# Mutating a minibinder against an ABC-type transport auxiliary lipoprotein component

The surface this binder covered was a patch of aromatic side chains bordered by polar strands and acidic loops. It belongs to an ABC-type transport auxiliary lipoprotein component domain-containing protein from Enterobacterales, possibly just one domain of it. All structures and binding effects here were computed, and none was measured in a lab.

Target sequence: MKRLLMTLLAVCLTACSSSESTKYYQLTTPQGGSSVAISTSTFGQQPKHLWVQSINVPDALASTGIAFQTSDVEYRLAEQNLWASPLDQQLQQTLVTNLSNLLPNWLVTNSTLKGDNDSLAVTVTAFQGRWDGHVLVKGYWIYQHQDDAVRRSFEQSVPLKDDGYPALVQALSQAWYQEAQQVASQISP

Starting binder, 67 residues: SEEELERFSDEELRMIMEMLRREARAADAAIDRTEDGQEKDDLLELIMAQFRLHELAKQILERRRAQ

Binder helix 3 lay across target F68, W131 and Y165, with one end near target E79 and Q80 and the other near target D163. Binder helix 2 met target R76. Each trial made two mutations in the best design so far.

## Along helix 3

In trial 1, the Q38Y and L44A variant was predicted to bind about as well as the starting design, which stayed in place. Binder Q38 had rested on target Q80, and tyrosine also reached S21 and E20, hydrogen bonding to the E20 backbone. Shortening L44 gave up its packing on target R76, so a gain and a loss may have cancelled.

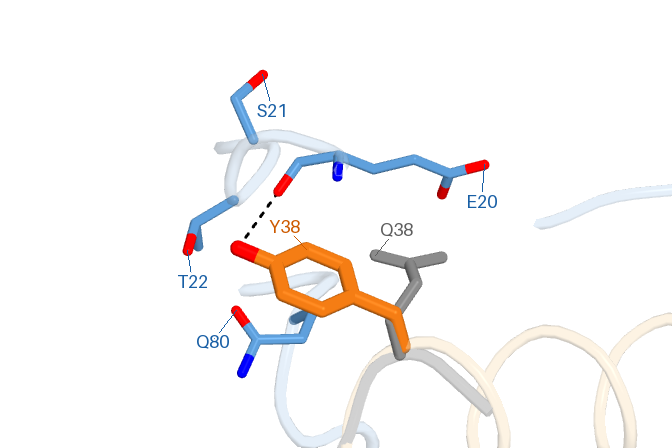
Q38Y beside target E20, S21 and Q80, with the old side chain gray, the new one orange and target residues blue. Dashes in these pictures mark polar contacts in a single prediction; only those that persist from model to model count as bonds in the text.

In trial 2, K40H and A49T increased the binder's predicted affinity, and both were carried forward. Histidine traded the lysine's salt bridge with target E79 for simple packing, while threonine added a hydrogen bond to target D163 that alanine could not make. Binder D41 also gained contact with target Y165. Either mutation could have been responsible.

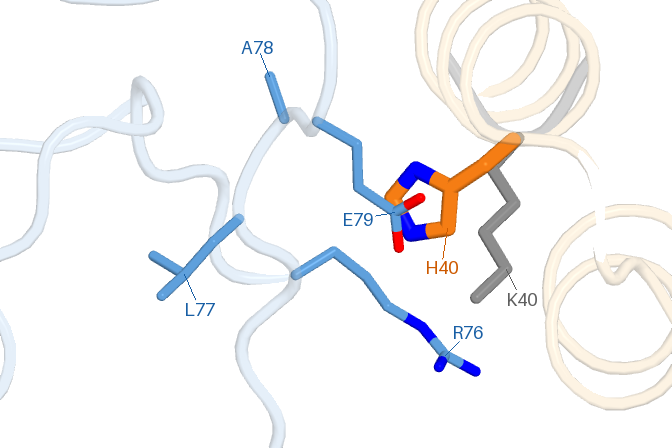
K40H near target A78 and E79.

With E45A and T49S in trial 3, the binder was expected to bind just as tightly, and neither was kept. Alanine lost most of E45's packing on target G164 and Y165, apparently at little cost. Serine preserved the hydrogen bond to target D163, suggesting that threonine's methyl group was dispensable.

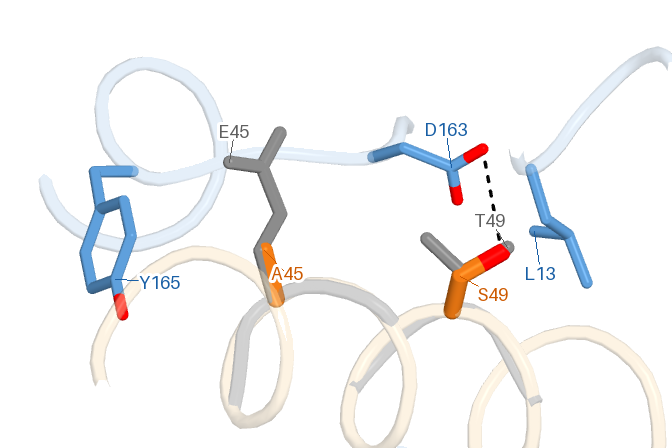
T49S and E45A with target D163 and Y165.

In trial 4, the H40K and M48I variant's predicted binding fell far short of the best design so far. Lysine restored the salt bridge to target E79. Binder M48 had spanned target F68, G164 and Y165, but isoleucine reached only F68. A shorter, branched side chain probably filled that space poorly, though the lysine may share the blame.

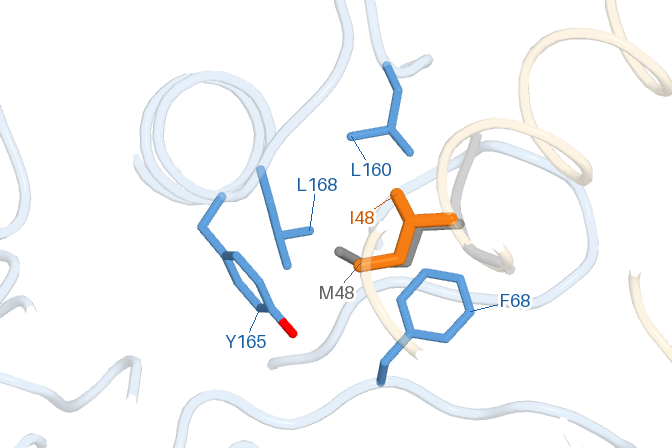
M48I among target F68, L160, Y165 and L168.

Trial 5 tested T49S and E55Y, which improved predicted binding and joined H40 in the best design so far. Serine again hydrogen bonded to target D163. Binder E55 had both hydrogen bonded to and packed against target H134, while tyrosine kept only the packing. Since T49S had appeared in a neutral pair, the aromatic ring seems the likelier contributor, although it was never tested alone.

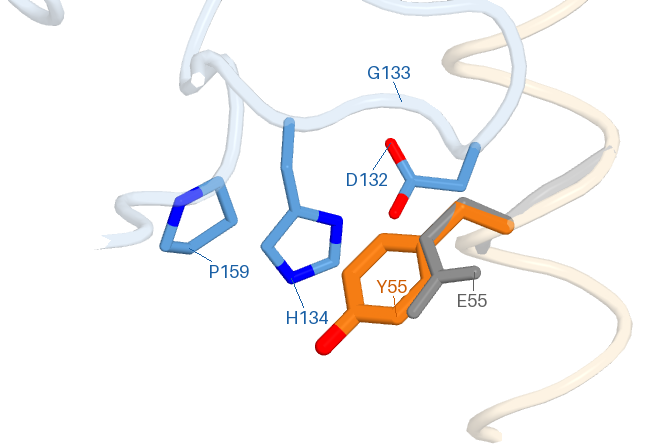
E55Y beside target D132, G133 and H134.

## The aromatic patch and its flanking loops

Compared with the best design so far, the binder carrying M19L and I47Y in trial 6 showed a large loss of predicted affinity. On helix 2, leucine dropped M19's contact with target L8. On helix 3, I47 had only grazed target F68 and T70, whereas tyrosine packed on both and hydrogen bonded to the T70 backbone. Binder D28, E45 and M48 each lost some packing, so the bulky ring may have disturbed its neighbors' fit.

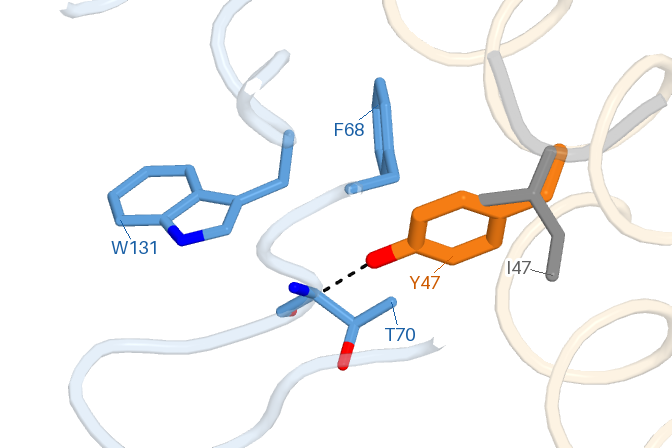
I47Y against target F68, T70 and W131.

In trial 7, the E4D and R52V variant was predicted to bind less avidly than the best design so far. Binder position 4, on helix 1, made no lasting contact either way. R52 had lain along target L160 and D162 and formed a salt bridge with D163, but valine retained only L160. Losing a long, positive side chain beside this acidic loop was the likely cost.

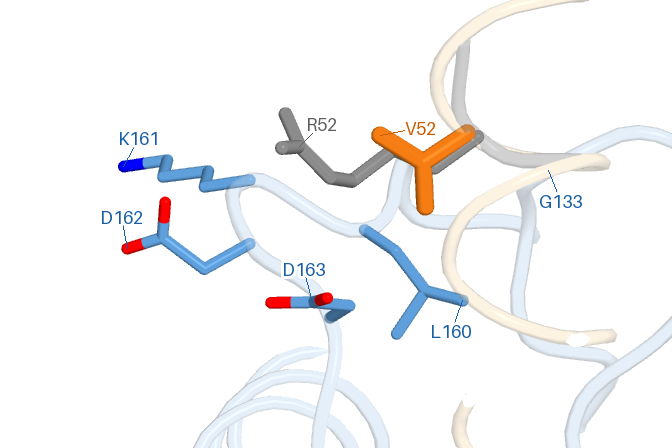
R52V near target L160, D162 and D163.

In trial 8, Q38Y and F51L decreased the binder's predicted affinity. Tyrosine turned Q38's glancing contacts into packing on target S19, E20, S21 and Q80. Leucine still touched target F68 and W131, as F51 had, so those contacts alone don't explain the drop. An aromatic ring may simply fit that patch better.

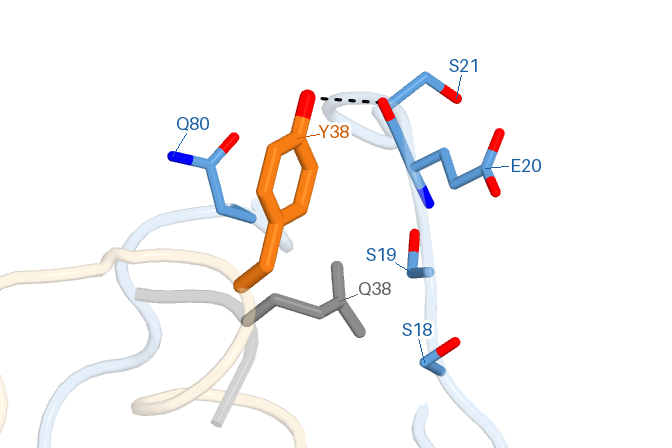
Q38Y beside target S19, E20, S21 and Q80.

With R7E and D41S in trial 9, the binder was expected to bind less tightly. R7 had merely brushed target R3, and glutamate made no lasting contact. Binder D41 had hydrogen bonded to the backbone of target E79, Q80 and N81, to the N81 side chain and, through its own backbone, to Y165. Serine lost that network and the binder shifted, suggesting that the aspartate was an anchor.

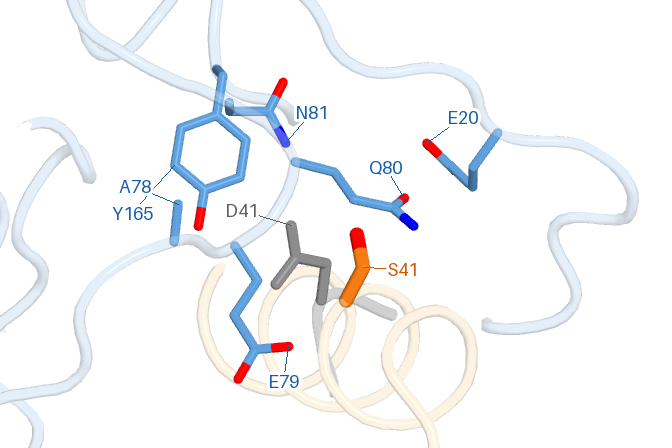
D41S near target E79, Q80, N81 and Y165.

In trial 10, the R7I and R52I variant underperformed the best design so far in predicted binding. Binder I7 gained contacts with target K2 and L5. I52 packed on target L160, D162 and D163 but could not form the salt bridge, and binder S49 lost its hydrogen bond to D163. Hydrophobic packing seemed a poor substitute for polar partners on this loop.

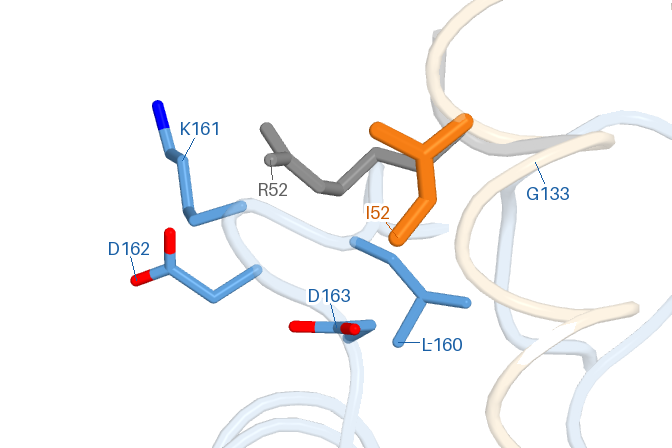
R52I against target L160, D162 and D163.

## The polar surface from target E74 to N81

Trial 11 tested R21L and D28N, both on helix 2, which left predicted binding about the same and were not kept. Binder position 21 had no lasting contact before or after. D28 had formed a salt bridge with target R76 while sitting near the like-charged E74. Neutral asparagine hydrogen bonded to both, plausibly giving up an attraction and a repulsion together.

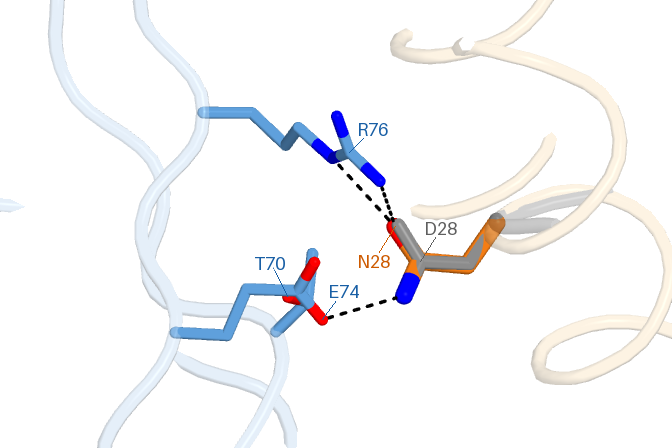
D28N with target T70, E74 and R76.

Against the best design so far, the binder carrying D41S and E45D in trial 12 showed a steep loss of predicted affinity. Serine held on to target Q80 alone, and the shorter D45 slipped off target G164 and hardly reached Y165. The broken D41 network again looked costly, perhaps compounded by the mutation one helical turn away.

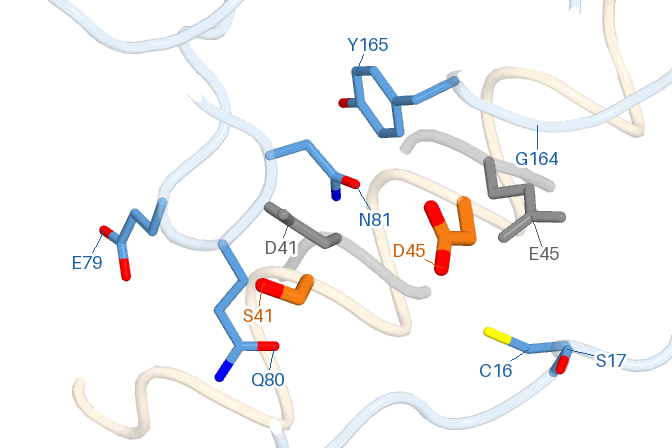
D41S and E45D near target E79, Q80, N81, G164 and Y165.

In trial 13, the Q38H and D41I variant was predicted to bind far less avidly than the best design so far. Neither new side chain made lasting contact, the binder shifted, and its H40 left target E79. Isoleucine's side chain cannot accept hydrogen bonds, which probably made it a poor match for the backbone that D41 had held.

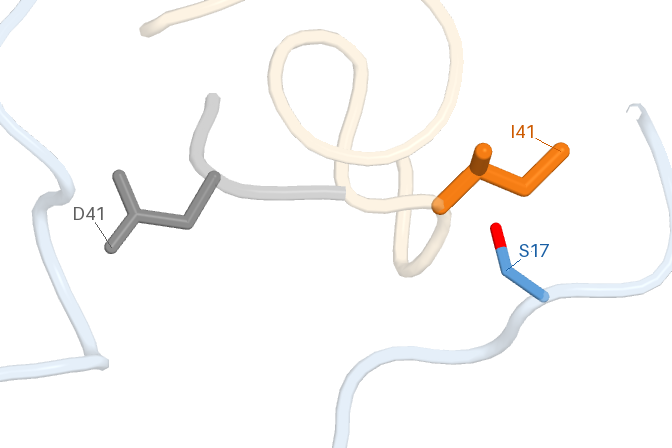
D41I with target S17.

## The center and edges of the interface

In trial 14, E45L and F51Y sharply decreased the binder's predicted affinity. Leucine still packed on target G164 and Y165, and tyrosine on target F68 and W131. Only binder M48's contact with G164 disappeared, so the contacts explain little. Burying an unpaired hydroxyl in the aromatic patch is one possible cause.

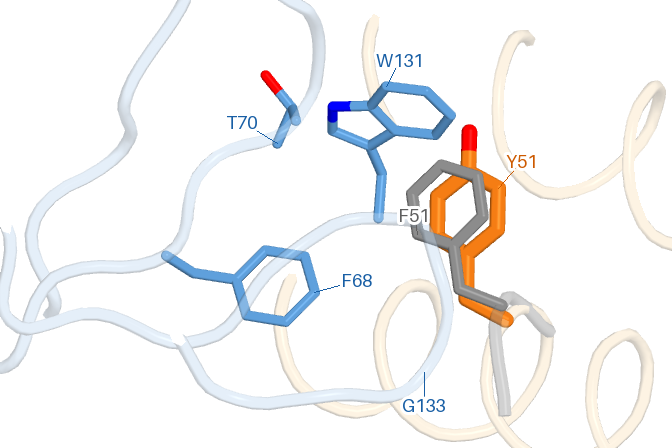
F51Y beside target F68 and W131.

With R52Y and Y55T in trial 15, the binder was expected to bind less tightly. Y52 packed along target L160 to D163 and hydrogen bonded to the K161 backbone, but the salt bridge was gone. T55 touched target G133 instead of H134. Either loss could have outweighed the new contacts.

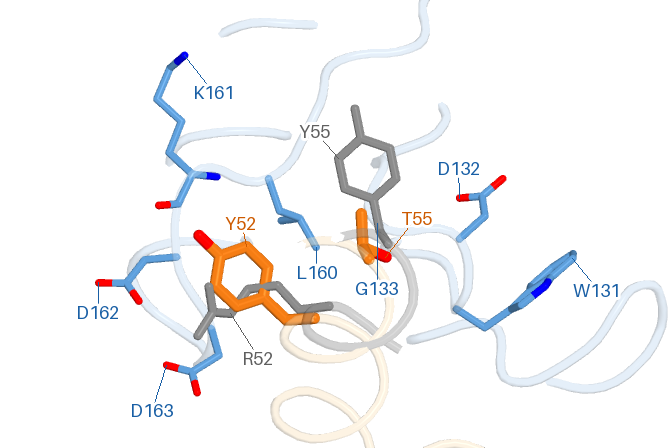
R52Y and Y55T near target G133, L160, K161, D162 and D163.

In trial 16, the D28E and H40K variant's predicted binding trailed the best design so far. Glutamate kept D28's packing on target T70 but lost its bonds to R76, suggesting that length mattered more than charge there. Lysine regained the salt bridge to target E79, again without a net benefit.

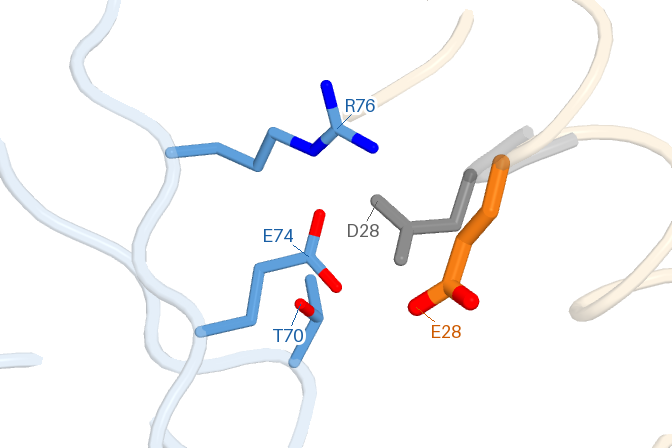
D28E near target T70, E74 and R76.

Trial 17 tested Q38D and Y55Q, which worsened predicted binding. Aspartate replaced Q38's faint contacts with packing on target S19, and glutamine touched target D132 as well as H134. The contacts give no clear cause, though losing the ring at 55 or adding negative charge near target E20 could have hurt.

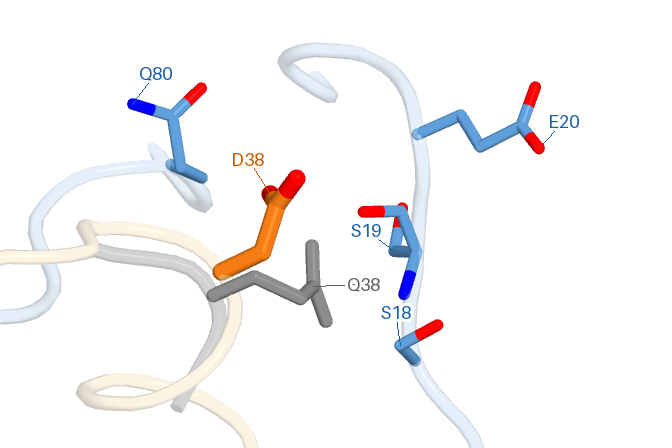
Q38D near target S19, E20 and Q80.

## What the predictions favor

The best design overall came from trial 5 and differed from the start by K40H, A49S and E55Y. It was predicted to bind better than the starting design, with a confidently modelled interface.

Final binder: SEEELERFSDEELRMIMEMLRREARAADAAIDRTEDGQEHDDLLELIMSQFRLHYLAKQILERRRAQ

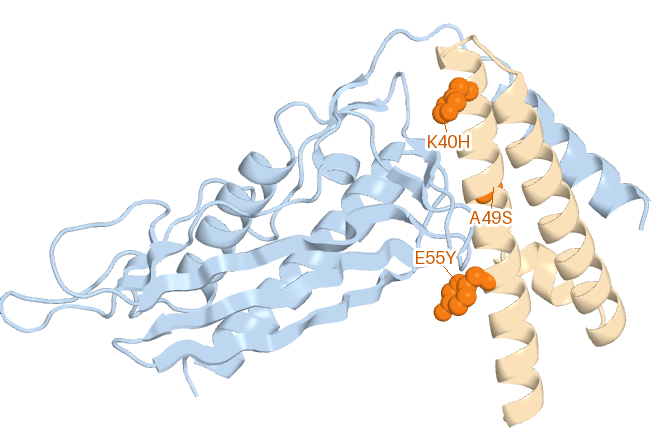
The final complex, with the target pale blue, the binder pale orange and side chains that differ from the start shown as orange spheres.

Every mutation was tested in a pair, so the preferences at single positions are inferences. The most consistent were for binder D41, which held the target backbone from E79 to N81, and R52, which paired with target D163. Between them, the predictions favored flexible M48 and aromatic F51 against the patch formed by target F68, W131 and Y165.

Around that core, they favored histidine at binder position 40 beside target E79, a small hydroxyl side chain at 49 for target D163, and tyrosine at 55 against target H134. At 28, either aspartate or asparagine suited target R76.

The predictions argued against replacing D41 or R52, branching at 48, lengthening 28, or putting tyrosine at 47 or 51. Extra contacts on the rim, like those of binder Y38, brought no net predicted gain when paired with a smaller side chain in the middle of the interface.